# Mutating a minibinder against MsrB

The target is peptide methionine sulfoxide reductase MsrB from Pseudomonadota.

Target sequence: MANKPSAEELKKNLSEMQFYVTQNHGTEPPFTGRLLHNKRDGVYHCLICDAPLFHSQTKYDSGCGWPSFYEPVSEESIRYIKDLSHGMQRIEIRCGNCDAHLGHVFPDGPQPTGERYCVNSASLRFTDGENGEEING

Starting binder sequence: DNEKAIARIIKRIVAAHPFTAENADELLELAYKELKEKGLIENYTYSRFKNIFYDVLDFVHSAQKNPEFSYLLQ

Every structure and binding effect described here is a computational prediction, not a measurement.

## Design 1: A21Q, R48H and F59M

At a first look, A21Q, R48H and F59M together seem to hurt predicted binding badly. In the starting binder, loop residue A21 grazes target H86 and G87. On helix 3, R48 hydrogen-bonds to the backbone of target S62, and F59 lies against the target loop from T27 to P30.

The variant cannot be placed on the target with confidence, so there are no new contacts to interpret and no single mutation to blame. The starting sequence remains the best design so far.

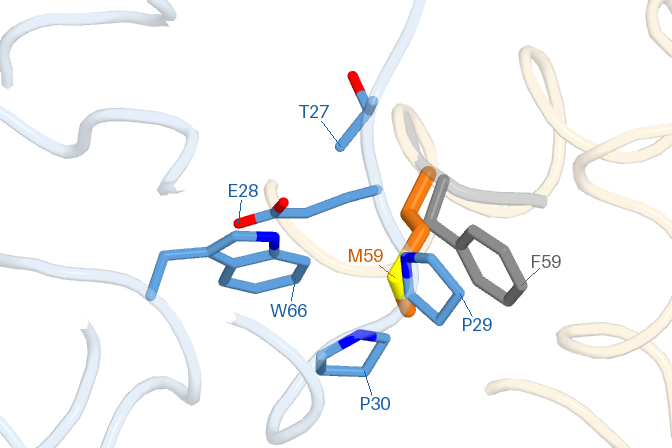
F59M is shown with the variant laid onto the earlier design's pose, the old side chain gray, the new one orange, and target T27, E28, P29, P30 and W66 blue. These views use one predicted model apiece and draw its polar contacts as dashes; the text counts only contacts that most of the models share.

## Design 2: R48M

When introduced into the starting binder, R48M impairs predicted binding. Methionine rests against target S62 and R116, and binder I52 gains contact with target C64, but arginine's hydrogen bond to the target S62 backbone is gone. A flexible, nonpolar side chain may offer too little to repay that loss. The mutation is dropped.

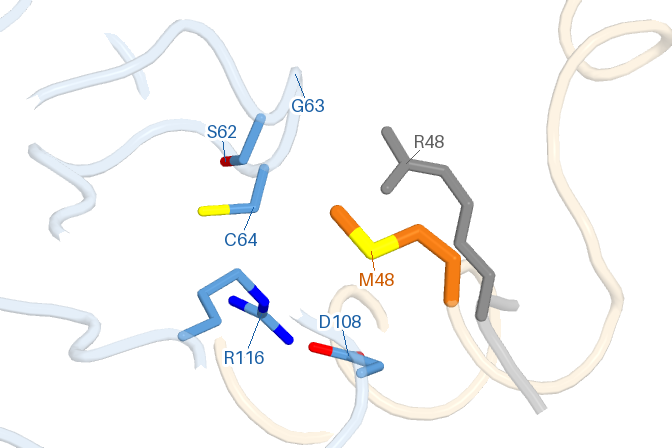
R48M is shown with target S62, G63, C64, D108 and R116.

## Design 3: K4R

For K4R, the computed verdict is neutral for binding. Lysine and arginine both lean on target F31 from helix 1, and binder I52 again picks up target C64. Both side chains have a long stem and a positive tip, which probably makes them interchangeable here. The binder keeps K4.

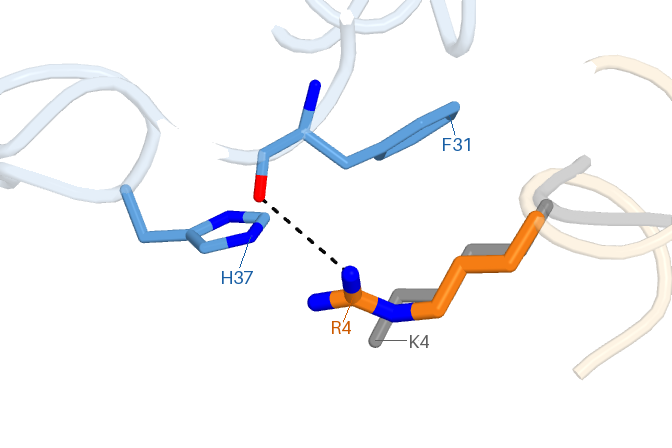
K4R is shown with target F31 and H37.

## Design 4: D55M

Modelling estimates that D55M boosts binding. On helix 3, aspartate touches target W66 and F106 and forms a salt bridge with target R116. Methionine gives up the bridge, keeps both aromatic neighbours and also reaches target H104 and C118.

Burying a charge among rings is costly because it must shed water, so a longer, nonpolar side chain probably suits this pocket better. Binder I52 also meets target C64, though that contact has appeared before without a gain. This becomes the best design so far.

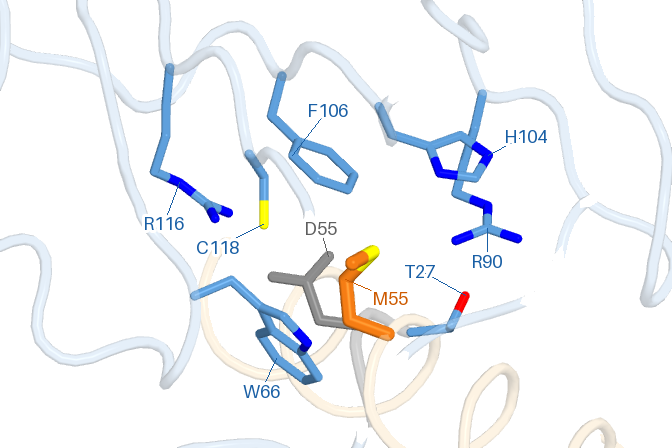
D55M is shown among target W66, H104, F106, R116 and C118.

## Design 5: R48F

A quick assessment suggests that R48F helps predicted binding. In the best design so far, binder R48 hydrogen-bonds to the target S62 backbone and forms a salt bridge with target D108, but it also sits near the positive target R116. Phenylalanine lies against both D108 and R116, while binder A21 gains contact with target H86.

Relief of charge repulsion may contribute, yet R48M also removes the charge and fares poorly. The broad, rigid ring may be the difference, although R48M is tested with D55 still present. R48F is carried forward.

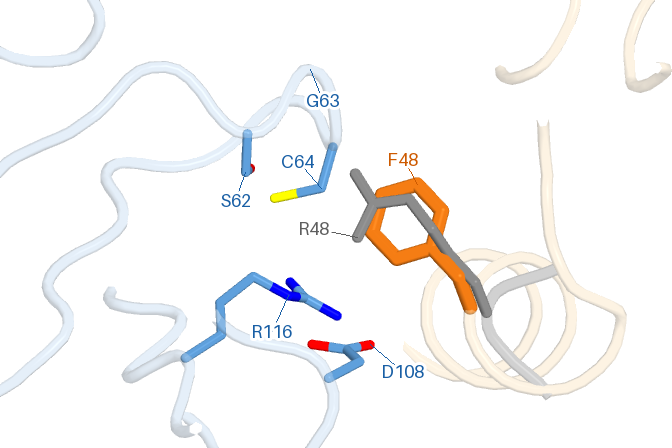
R48F is shown with target S62, G63, C64, D108 and R116.

## Design 6: F59Q

Placed in this binder, F59Q severely impairs predicted binding. The phenylalanine on helix 3 covers target T27, E28, P29 and P30, whereas glutamine reaches only T27 and P29. Aromatic rings fit well against proline, and a flexible amide is probably a poor substitute.

Contacts shift elsewhere too. Among other changes, binder Y44 and Y71 gain hydrogen bonds to the target, while binder E3 loses target G63 and binder Y54 loses target R90. The new bonds evidently do not compensate, and F59 stays.

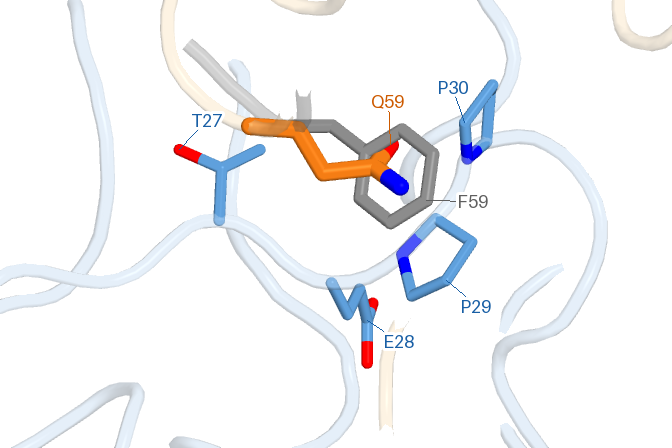
F59Q is shown against target T27, E28, P29 and P30.

## Design 7: F69V

The prediction classes F69V as strongly destabilizing for binding. From the loop after helix 3, phenylalanine spans E16, M17 and Y20 on a target helix. Valine, though also hydrophobic, reaches only Y20, which suggests that this patch needs a larger surface.

Binder E3, K4 and A21 also lose contacts, while binder Y44 and F48 gain some, hinting that the whole binder settles differently. F69 is retained.

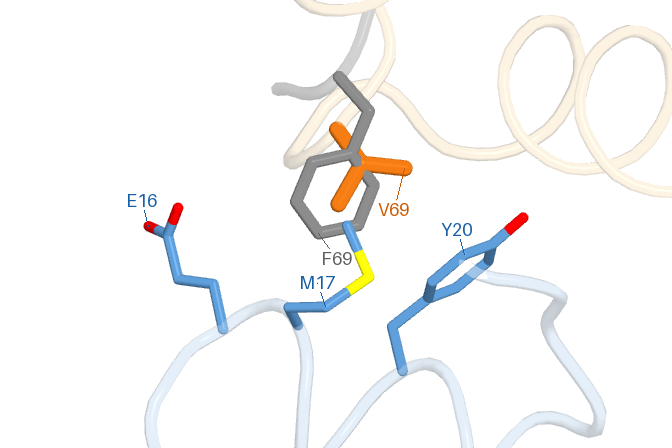
F69V is shown with target E16, M17 and Y20.

## Design 8: S47E

By the model's estimate, S47E strengthens binding. Serine at this helix 3 position has no lasting contact with the target, and glutamate only brushes target D108, which is also negative. The contacts do not explain the gain. Glutamate generally favors helices more than serine does, so support for the binder's own fold is one possibility. S47E joins the best design so far.

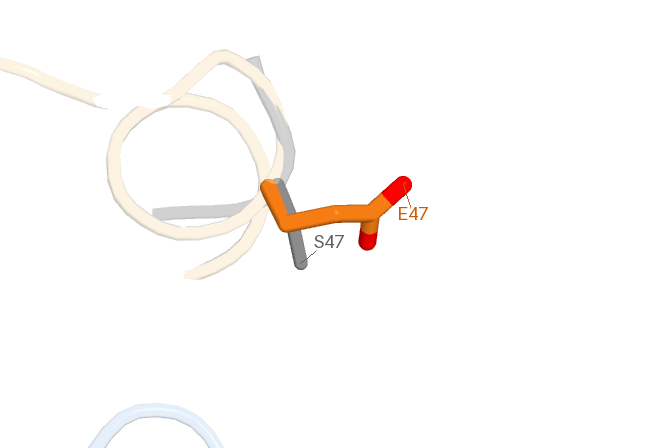
S47E is shown with no target residue close enough to draw.

## Design 9: F19I, I41L and E68N

On a quick reading, F19I, I41L and E68N together seem to help predicted binding. All lie in binder loops. Position 19 skims target H86 before and after, and position 41 has no persistent target contact either way. Binder E68 sits near the likewise negative target E16, which the neutral asparagine touches lightly. Elsewhere, binder A21 loses target H86.

Removing the repulsion is a plausible explanation, but no design isolates E68N, so the credit belongs to the group. All three are carried forward.

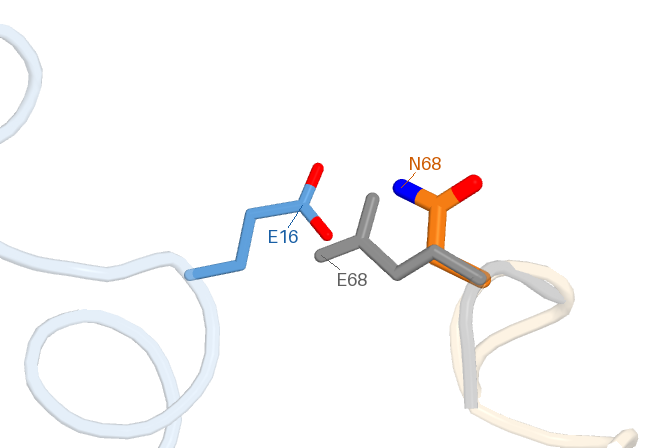
E68N is shown beside target E16.

## Design 10: K50E

When added to this binder, K50E has no clear effect on predicted binding. Lysine on helix 3 has no stable target partner, whereas glutamate meets target M88, and binder E47 settles against target D108. These pairings put an acid beside a nonpolar side chain or another acid, which may be why they bring no benefit. K50 stays.

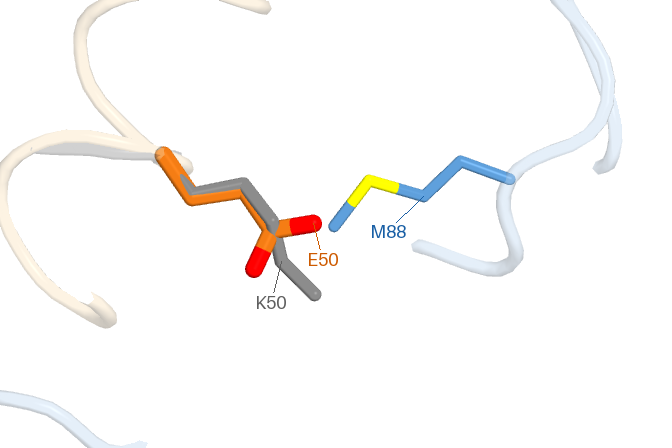
K50E is shown beside target M88.

## Design 11: K4R

In this newer background, the computed verdict on K4R is again neutral for binding. Either side chain rests on target F31, supporting the idea that this helix 1 contact does not distinguish between them. The best design so far is unchanged.

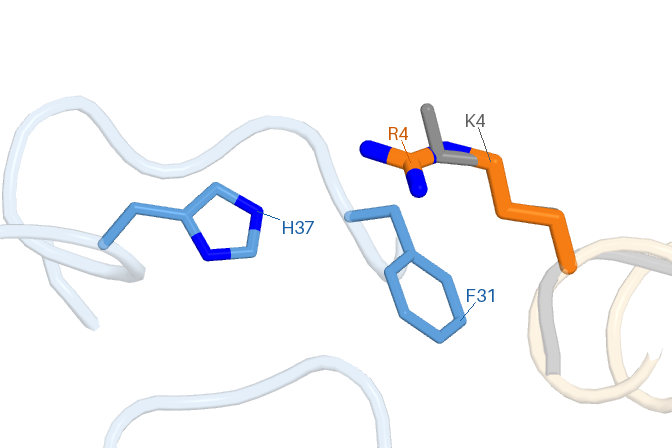
K4R is shown near target F31 and H37.

## Design 12: N51E

The model estimates that N51E diminishes binding. Asparagine on helix 3 lies against target F106 and hydrogen-bonds to target D108. Glutamate keeps the F106 contact and gains a salt bridge with target R116, but it puts a negative charge beside D108 in place of the hydrogen bond.

Binder V56 also loses target W66, and binder S62 loses its backbone hydrogen bond to target Y20. These costs appear to outweigh the salt bridge, and the mutation is dropped.

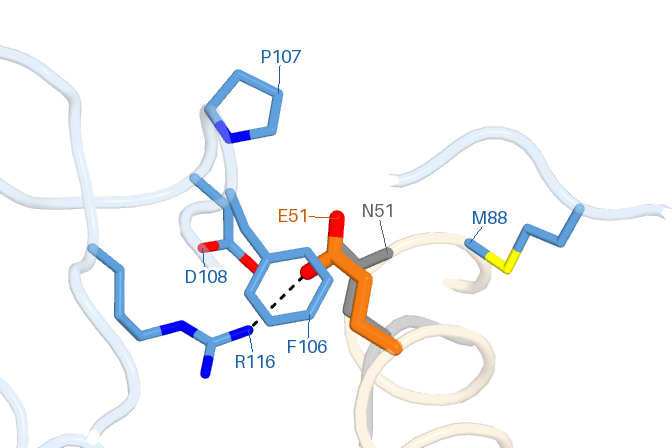
N51E is shown with target M88, F106, P107, D108 and R116.

## Design 13: H61E

At first pass, H61E looks neutral for predicted binding. Histidine on helix 3 sits against target H86, and glutamate keeps that contact while adding a hydrogen bond to it. Such a bond replaces bonds to water, so its net value may be small. The binder keeps H61.

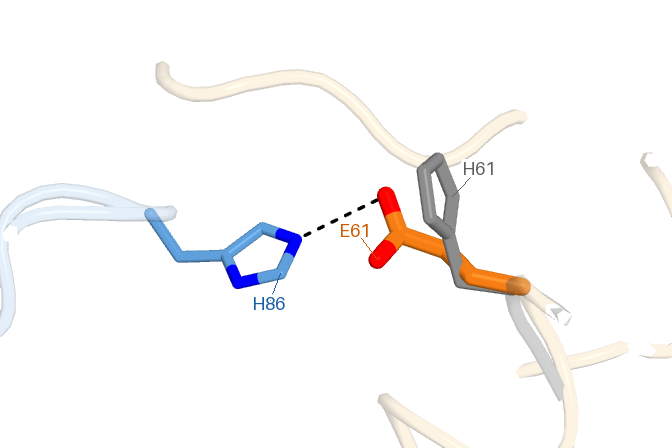
H61E is shown beside target H86.

## Design 14: E42R

Introducing E42R leaves predicted binding about the same. Neither side chain at this binder loop position holds a contact with the target, which probably explains why even a charge reversal is tolerated. The mutation is not kept.

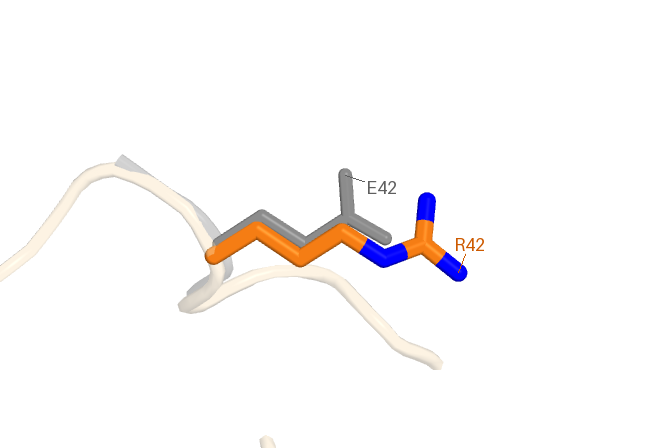
E42R is shown with no target residue near enough to draw.

## Design 15: N51V, M55V and F59L

The combination of N51V, M55V and F59L is predicted to be strongly destabilizing for binding. In the best design so far, binder N51 engages target F106 and D108, M55 occupies the pocket beside target W66, and F59 covers target T27 to P30.

The variant has no reliable placement on the target. Its new side chains are all hydrophobic, but helix 3 gives up a hydrogen-bond donor, a long reach and an aromatic ring at once. Any of these losses could matter, and none of the mutations is kept.

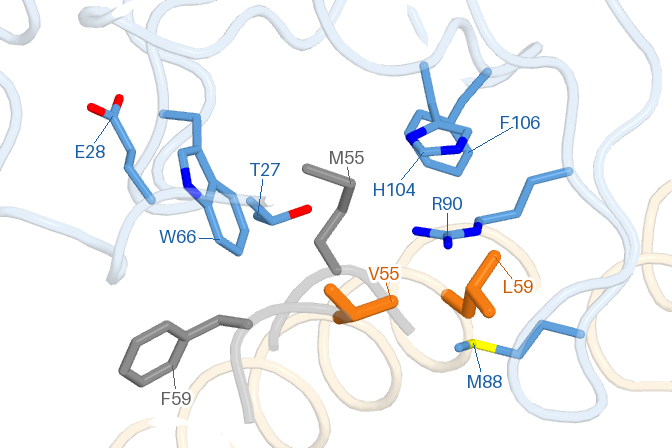
M55V and F59L are shown with target T27, E28, W66, M88, R90, H104 and F106.

## Design 16: N51M

Modelling indicates that N51M sharply diminishes binding. Methionine keeps contact with target F106 and adds target M88, but it cannot donate a hydrogen bond to target D108. Binder V56 again loses target W66.

Glutamate and methionine are both longer than asparagine, and both forfeit the D108 bond, suggesting that this position needs a compact donor. N51 stays.

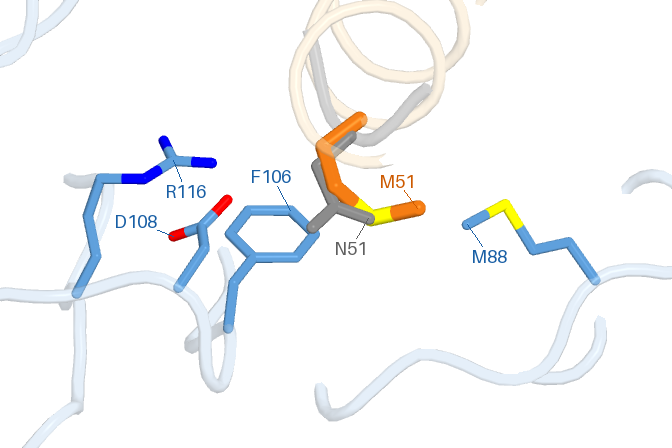
N51M is shown with target M88, F106, D108 and R116.

## Design 17: H17S

A quick check of H17S finds it neutral for predicted binding. Neither histidine nor serine in this binder loop makes sustained contact with the target, so the interface probably has little to gain or lose. H17 is retained.

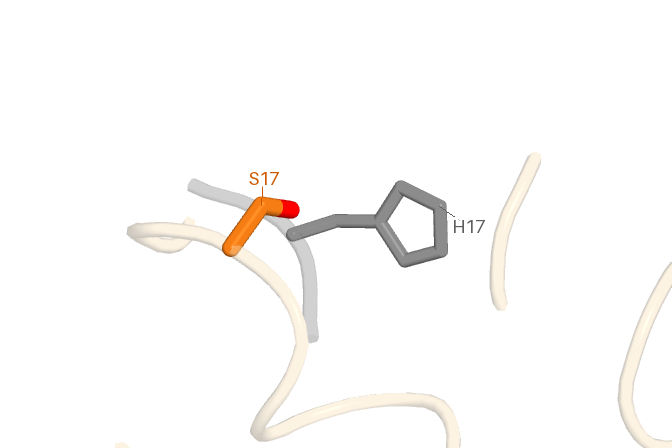
H17S is shown with no target residue within drawing distance.

## Design 18: F48N

When introduced into this binder, F48N impairs predicted binding. In the best design so far, the ring on helix 3 rests against target S62, C64 and R116. Asparagine trades those contacts for a hydrogen bond to target D108.

Taken with the arginine and methionine results, this suggests that broad aromatic contact serves position 48 better than polar bonds or a flexible nonpolar chain. F48 stays.

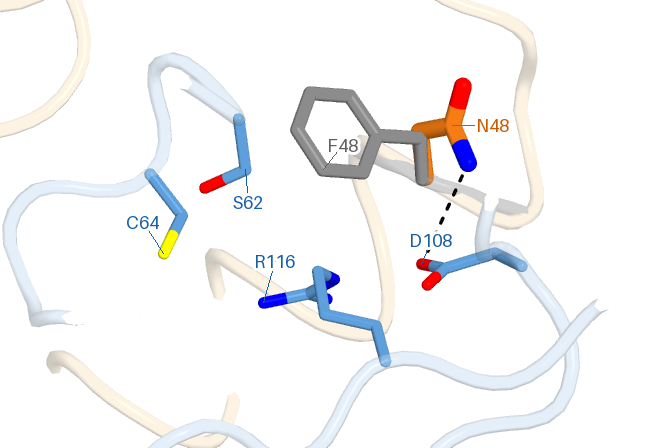
F48N is shown with target S62, C64, D108 and R116.

## The final design: F19I, I41L, S47E, R48F, D55M and E68N

The overall best is design 9. Its predicted binding is far better than that of the starting binder, and its interface is modelled with confidence.

Final binder sequence: DNEKAIARIIKRIVAAHPITAENADELLELAYKELKEKGLLENYTYEFFKNIFYMVLDFVHSAQKNPNFSYLLQ

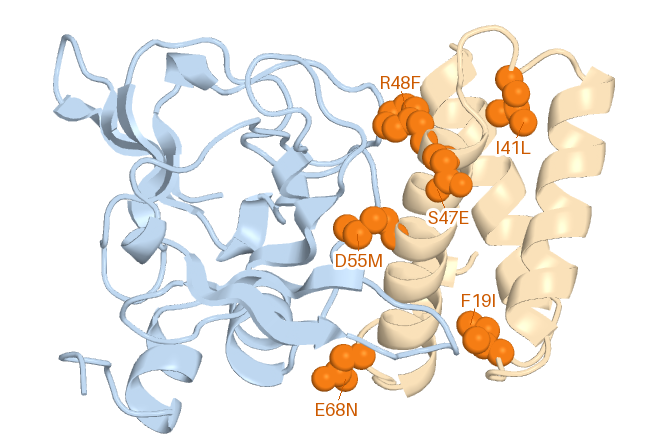
The whole final complex is shown with the target pale blue, the binder pale orange and the side chains that differ from the start as orange spheres.

## What this target wants from a binder

The predictions favor an interface built on binder helix 3. At position 55 they favor a long, nonpolar methionine reaching target W66, H104, F106 and C118. They favor phenylalanine at 59, across target T27 to P30, and at 48, against target S62, C64 and R116. Position 51 does best with a compact asparagine that hydrogen-bonds to target D108. Beyond the helix, a large ring at 69 is preferred for covering target E16, M17 and Y20.

Other modelled contacts surround this core: helix 1 lies on target F31, binder D58 forms a salt bridge with target R90, and binder S62 hydrogen-bonds to target Y20 and T27. Binder D58 and S62 are never mutated, so their importance is untested. Glutamate is favored at 47 for reasons the contacts leave open, and I19, L41 and N68 are favored as a set. The substitutions tried at binder positions 4, 17, 42, 50 and 61 make little difference.

The predictions argue against replacing the rings at binder 48, 59 and 69 with smaller or polar side chains, placing aspartate in the pocket at 55, or giving up the donor at 51. On this target, an added hydrogen bond or salt bridge is not enough to improve predicted binding, and the side chain's size and character must also suit its surroundings.